The target was the CRISPR system Cms protein Csm2, from Pseudomonadota.

Target sequence: MNGSHSSSGGTVKSPADDIFKRIRFGEQLDPDLFDGVAKDVAKSLNNKNTNKPTQLRRFYDEICLWAEKVAVEEGRFEEYIPFIRMMNAKAAYAKGRNNLVDDGFVKLMNHCLGQVKDAKSMGRFKLFMEAVMGFYKELRPKDS

Starting minibinder sequence: SLERVVEALRELADSLKDSENEELRLMRKQIELFLSFVESFGGDATPEDRKFLMENGKELYKEYKKVRDKVIAENQ

A model of the two together, with the target as the first chain:
Amino acid sequence: MNGSHSSSGGTVKSPADDIFKRIRFGEQLDPDLFDGVAKDVAKSLNNKNTNKPTQLRRFYDEICLWAEKVAVEEGRFEEYIPFIRMMNAKAAYAKGRNNLVDDGFVKLMNHCLGQVKDAKSMGRFKLFMEAVMGFYKELRPKDS
Amino acid sequence: SLERVVEALRELADSLKDSENEELRLMRKQIELFLSFVESFGGDATPEDRKFLMENGKELYKEYKKVRDKVIAENQ
């Protein structure tokens, strides 16, 4: 074998660490947040043994629900935030139940939910996950 | 029991299917998502799972009552 780049044991950080730093829902959105960043996240979730599209869809549907509820019922965000964050527990349960989702998905949900602090950031979370799900559908078509 | 909570929520979701009120429509969606989550456990829910699901189902019913009372007050 003749690779000139053989066996370098470099200190390269995991791509997931770099990706999560780019997922920010604050006032200054990365221009690629709903495009290249979302695409990279979708690729990171593509694990043939888990994260079936139907499982991820359940979480996406709940994210959409909460984005809509906090937009419609302004002023109730603080009442809803504990239940919104309960999606972390649901992801952990799905992981513990036959690996329906993997640790990467659980960590993604933790990272994103930790940034939801008002209706605006909840809406950005929903838009981000919408983009992720769009790219994920290309990666995981119905058992093609 | 979890089964009674689930059945009560199913009946509630069915009773809301024709609602024109947006907040009640969203409550129906929330209930349906919860029921789908419960179904994902199949027959294999542990006692701890069952307690978690029951507590969530009861909180969901309390949330429905808050929304219902708000809607009733708006119609008076």

Every structure and outcome described here was computed, not measured in an assay.

The first round combined two binder substitutions, L33R in the second helix and F52L in the third. L33 had packed against target D61, E62 and L65, and F52 against target A89 and Y93. The prediction was greatly impaired binding, and the variant could not be placed reliably on the target. Although arginine might seem suited to acidic neighbors, the pair gave up a nonpolar side chain and an aromatic ring, and either loss could have mattered.

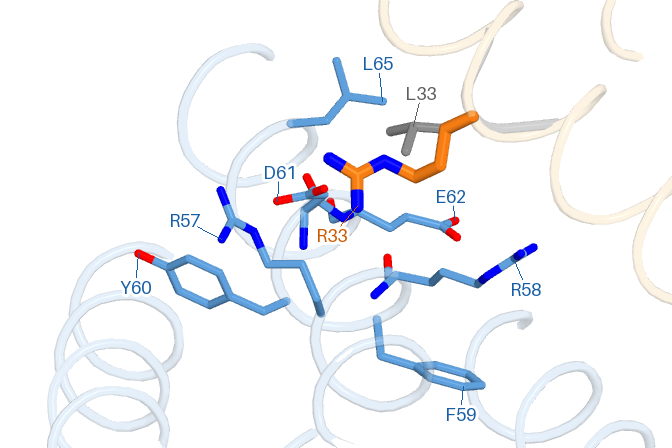
L33R overlaid on the parent's pose near target R58, D61, E62 and L65, with the old side chain gray, the new one orange and target residues blue. Each close-up shows one of several predicted models, with close polar atoms joined by dashes; only those that persist from model to model count as bonds in the text.

Round two made M27A in the second helix and N56Q in the third. M27 had grazed target K69, while N56 had rested on target M86. Built from the starting design, this variant was modelled as a far weaker binder, with no dependable pose. Shortening one side chain or lengthening the other may have spoiled the fit, but such modest contacts did not explain so large a loss.

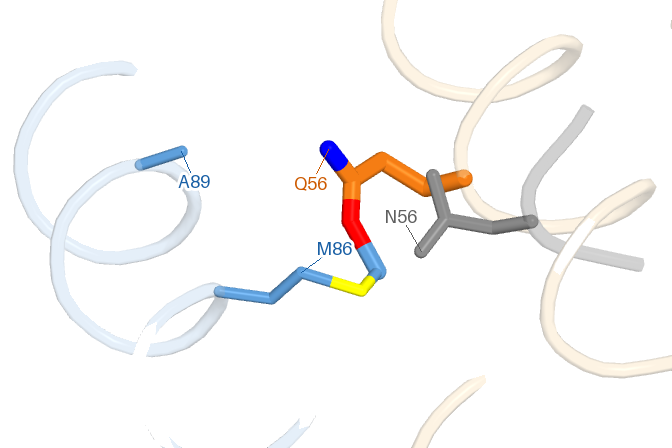
N56Q beside target M86 and A89.

Round three tested L60V, at a third-helix position with no consistent target contact. Given this substitution, the binder was expected to bind better, and the variant became the parent. V60 only brushed target F83, too little to account for the gain. The smaller, branched side chain may have adjusted how the binder's own helices settled.

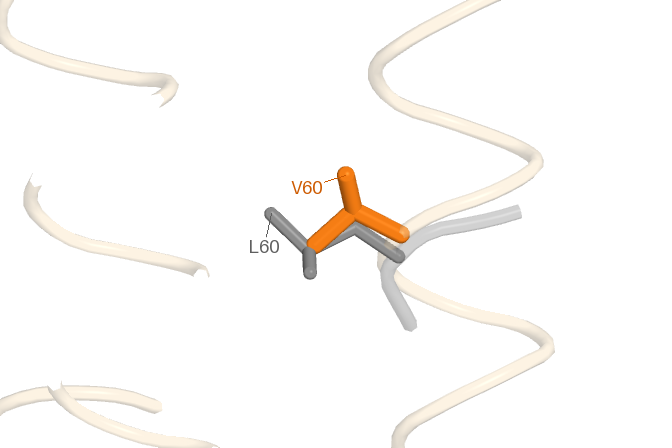
L60V, with no target residue near enough to be drawn.

Round four introduced Q30F and F37M, both in the second helix. Q30 had packed against target L65 and W66 and hydrogen-bonded to K69, and F37 had lain against target K90. The calculation indicated severely impaired binding. F30 touched the same residues but could not form the hydrogen bond, and M37 merely skimmed target R58. Binder E63 gained packing on target K69, while binder S36 lost its backbone hydrogen bond to target R58 and binder D49 its packing on target Y93. The lost polar bonds were a plausible cost, although neither substitution was isolated.

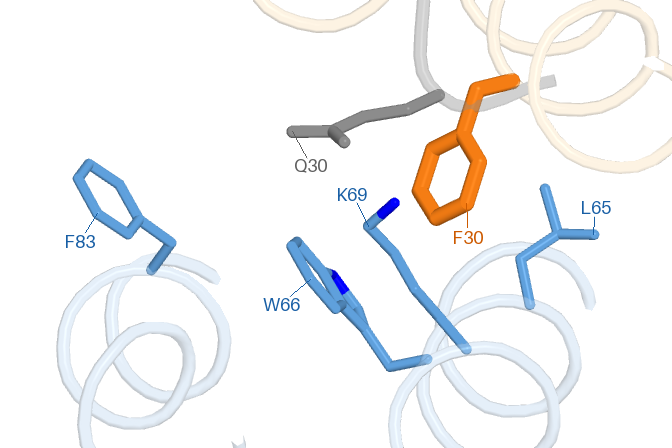
Q30F among target L65, W66, K69 and F83.

Round five paired M27E with F37K, replacing the light contact with target K69 and the ring against target K90. This variant was predicted to be much weaker than the parent, and its placement was uncertain. Lysine at 37 would have brought positive charge toward target R58 and K90, so repulsion was one possible cause. Removing the methionine was another.

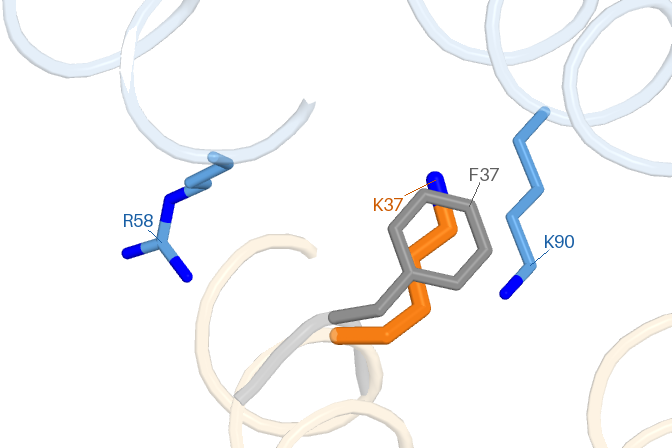
F37K overlaid on the parent's pose near target R58 and K90.

Round six made F41G in the second helix. F41 had packed against target Y93 and R97 and shared a backbone hydrogen bond with R97. With glycine there, the binder was expected to bind far worse, and no credible complex emerged. The ring had probably supplied a broad surface for the tyrosine and the arginine to lie against. Glycine offered no such surface, and its flexibility may also have loosened the helix.

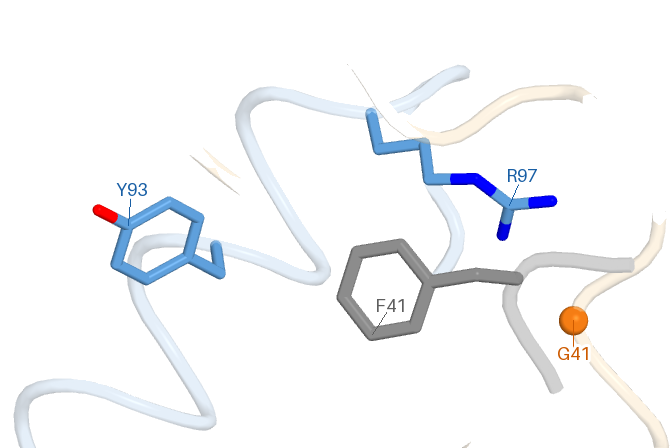
F41G overlaid on the parent's pose near target Y93 and R97.

Round seven tested E23D in the second helix, where the glutamate had sat close to the similarly charged target E73. The computed result was impaired binding. D23 remained near E73, so the charge pairing was unchanged. Aspartate is shorter than glutamate and less favorable in helices, and either difference could have disturbed the local fit.

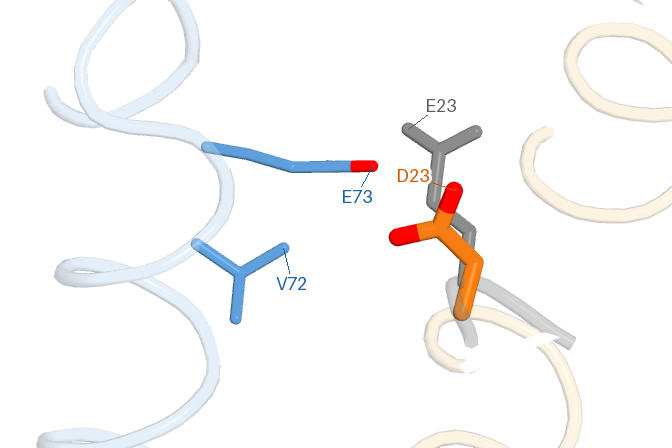
E23D beside target V72 and E73.

Round eight combined E23L with E59I. Binder E23 had neighbored target E73, and E59, in the third helix, had made glancing contact with target F83. The variant was modelled as much the weaker binder and lacked a trustworthy pose. Removing a like charge and offering a nonpolar group to phenylalanine both looked reasonable chemically, so the parent's contacts did not explain the result.

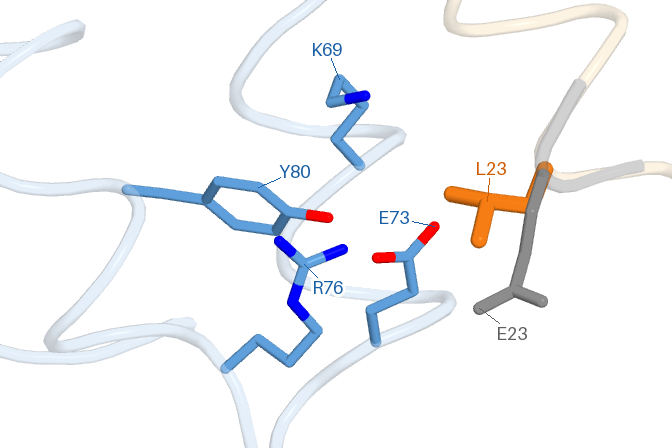
E23L overlaid on the parent's pose near target K69, E73, R76 and Y80.

Round nine made L26E and F52E. L26, in the second helix, had nestled among target L65, E68, K69 and V72, while F52 had lain beside target Y93. With both glutamates, the binder was expected to bind far worse, and its position on the target was unresolved. Each substitution put a charge where a nonpolar group had packed. Shielding those charges from water would probably have been costly, especially next to target E68.

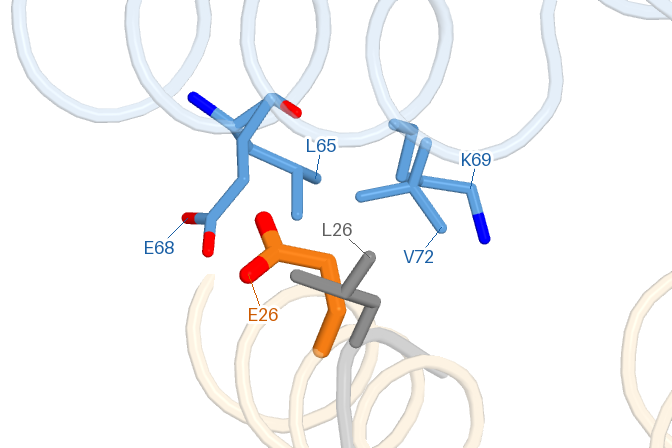
L26E overlaid on the parent's pose among target L65, E68, K69 and V72.

Round ten introduced L26F and K29F. L26 had occupied the same patch, and K29, a helical turn away, had formed a salt bridge with target E68. The prediction was sharply impaired binding, without a reliable arrangement of the complex. Phenylalanine kept position 26 nonpolar but may have been too bulky, and at 29 it could not maintain the salt bridge. Their separate costs remained unknown.

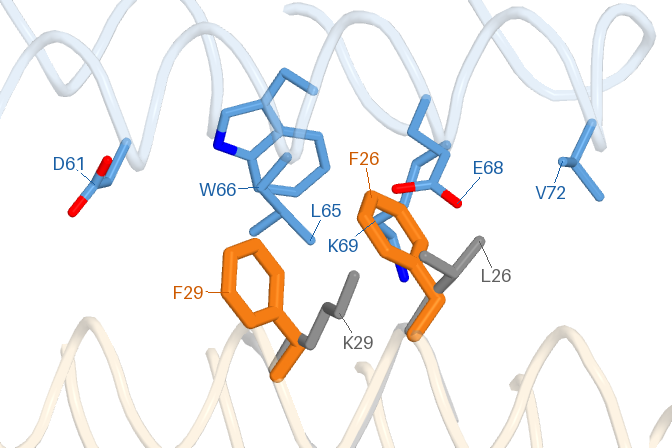
L26F and K29F overlaid on the parent's pose near target L65, E68, K69 and V72.

Round eleven paired F37E with K66R. F37 had packed against target K90, and K66, in the third helix, had lightly touched target R76 and E79. This variant was computed to be the stronger binder and became the parent, retaining L60V. E37 only grazed target R58 and K90. R66 formed a salt bridge with target E73, hydrogen-bonded to Y80 and packed against R76, despite the nearby positive charges of K69 and R76.

Elsewhere, binder E48 and D49 gained hydrogen bonds to target Y93, while packing was lost between binder Q30, L33 and D49 and target W66, E62 and Y93, respectively. Arginine's reach and glutamate's compatibility with a basic patch could each have helped, so the credit belonged to the pair.

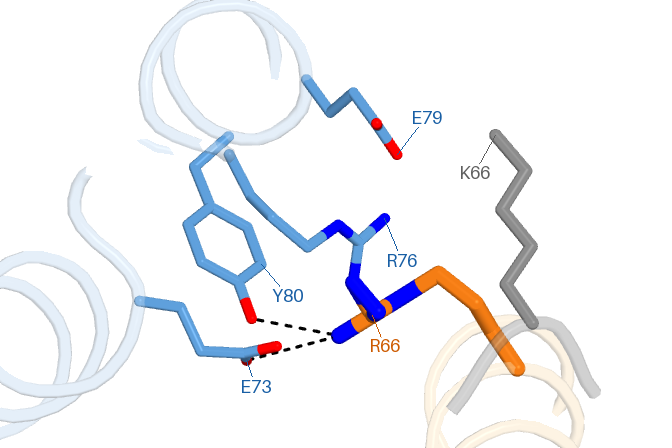
K66R among target E73, R76, E79 and Y80.

Round twelve made E23G and F41L. E23 had packed against target E73, and F41 against target Y93 and R97. So altered, the binder was expected to bind worse. G23 had no consistent contact and L41 scarcely reached R97, although binder L33 regained its packing on target E62. Leucine seemed an incomplete replacement for the ring, but the missing side chain at 23 could also have contributed.

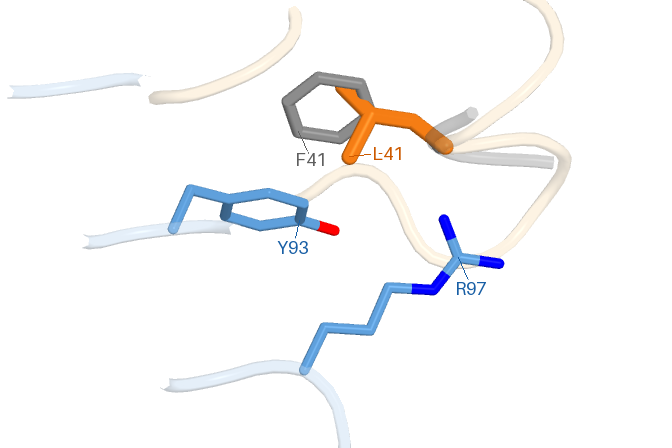
F41L near target Y93 and R97, with the parent overlaid on the new pose.

Round thirteen combined F52Y and K62A in the third helix. F52 had by then been packing against target K90 and Y93, while K62 had no persistent target contact. The calculation indicated improved binding, and both substitutions passed into the parent. Y52 packed against Y93 alone, and A62 stayed clear of the target, so added contacts did not explain the gain. Tyrosine's hydroxyl may have suited a partly exposed site, or alanine may have steadied the helix.

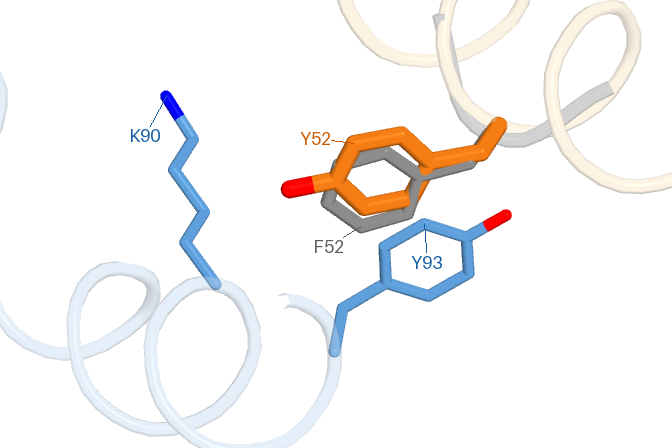
F52Y beside target K90 and Y93.

Round fourteen made E22K and the reversion Y52F. E22, in the second helix, had packed against target V72 near the like charge of E68, and Y52 had rested on target Y93. The variant was predicted to be weaker than the parent. K22 still touched V72 and F52 recovered its contact with target K90, but binder R25 lost its salt bridge to target E68. E22 may have helped position that arginine, though the loss could also have reflected a preference for tyrosine at 52.

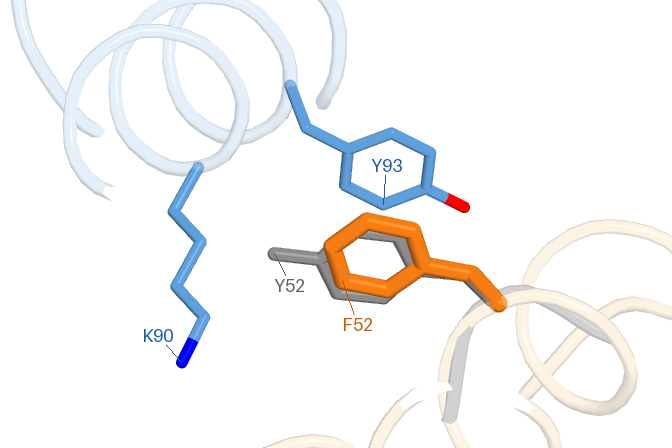
Y52F beside target K90 and Y93.

Round fifteen paired E23L with E59L. E23 had lain against target E73, and E59 had just reached target F83. With these leucines, the binder was expected to bind far worse, and no convincing pose was found. The result echoed round eight, casting suspicion on the shared E23L without clearing position 59.

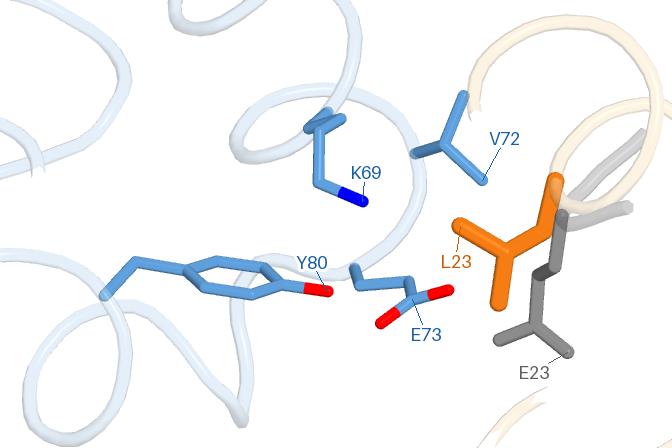
E23L overlaid on the parent's pose near target K69, V72, E73 and Y80.

Round sixteen tested E23L alone, again replacing the glutamate that packed against target E73. The computed outcome was severely impaired binding, with the placement once more uncertain. E23L was thus sufficient for a large predicted loss, which the contacts did not readily explain. Together with the aspartate and glycine variants, this suggested that glutamate's length and polarity both mattered, outweighing any repulsion from E73.

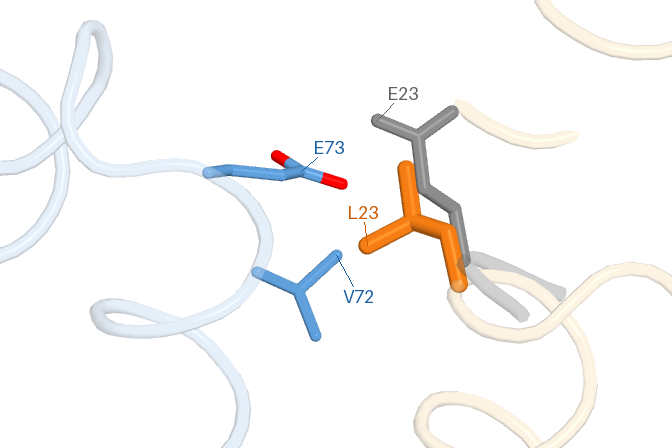
E23L overlaid on the parent's pose beside target V72 and E73.

Round seventeen combined L12I with E23L. L12, in the first helix, had made no lasting target contact, whereas E23 had touched target E73. This variant was modelled as a far weaker binder and had no well-defined pose. L12I did not compensate for E23L, and its own effect could not be judged.

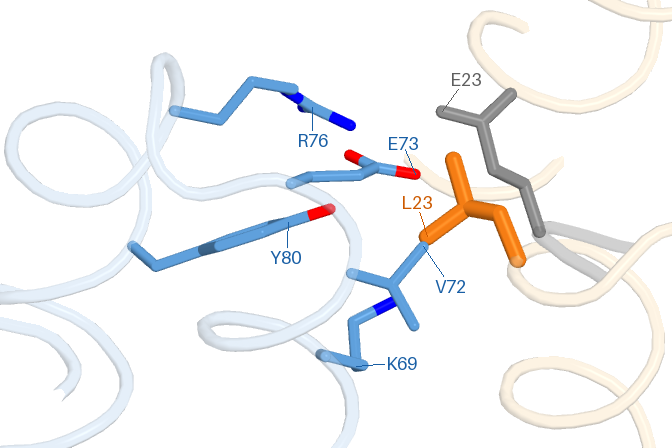
E23L overlaid on the parent's pose near target K69, V72, E73, R76 and Y80.

Round eighteen made L26N, replacing a leucine that packed against target E68, K69 and V72. Given asparagine, the binder was expected to bind far worse, and it could not be positioned with confidence. The amide was probably a poor match for the valine and the hydrocarbon stems of the charged residues. With the earlier glutamate and phenylalanine variants, this pointed to a site suited to leucine's size as well as its nonpolar character.

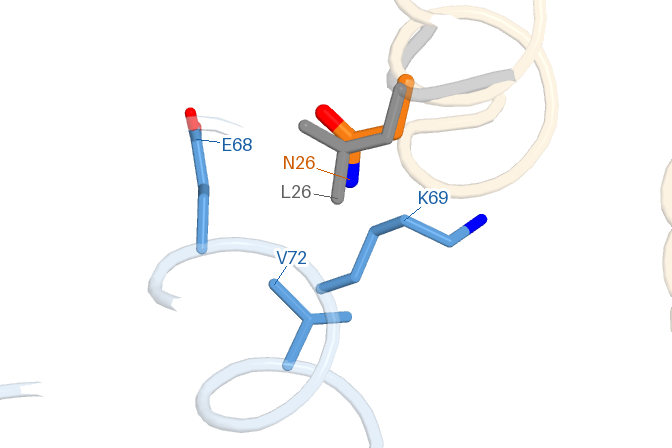
L26N overlaid on the parent's pose among target E68, K69 and V72.

The best design was the parent from round thirteen, carrying F37E, F52Y, L60V, K62A and K66R. It was predicted to bind far better than the starting design, with a confidently modelled interface.

Final sequence: SLERVVEALRELADSLKDSENEELRLMRKQIELFLSEVESFGGDATPEDRKYLMENGKEVYAEYKRVRDKVIAENQ

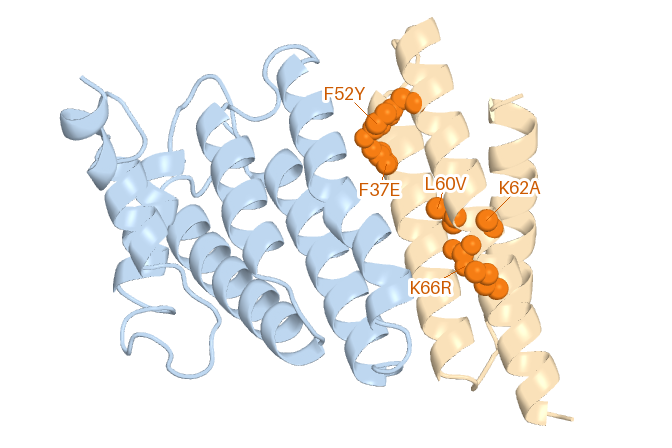
The final complex, with the target pale blue, the binder pale orange and side chains that differ from the start shown as orange spheres.

For this target, the predictions favored two packed patches bordered by polar contacts. In one, binder L26 and L33 supplied medium-sized nonpolar side chains along the target helix bearing D61, L65, E68, K69 and V72. In the other, the aromatic binder residues F41 and Y52 met target Y93, with F41 also covering R97. The single substitutions gave the clearest support to leucine at 26, phenylalanine at 41, glutamate at 23 and valine at 60.

Around these patches, the favored design used basic side chains at binder positions 25 and 29 for target E68 and at 70 for target E73. Acidic binder residues D49 and E63 paired with target R97 and K69, and binder Q30 and S36 hydrogen-bonded to target K69 and R58. F37E and K66R were favored as a pair, although R66 had lost its salt bridge in the final model, as were F52Y and K62A. The predictions argued against polar or bulky replacements at 26, removing the ring at 41, and shortening E23 or making it nonpolar merely because it faced a like charge.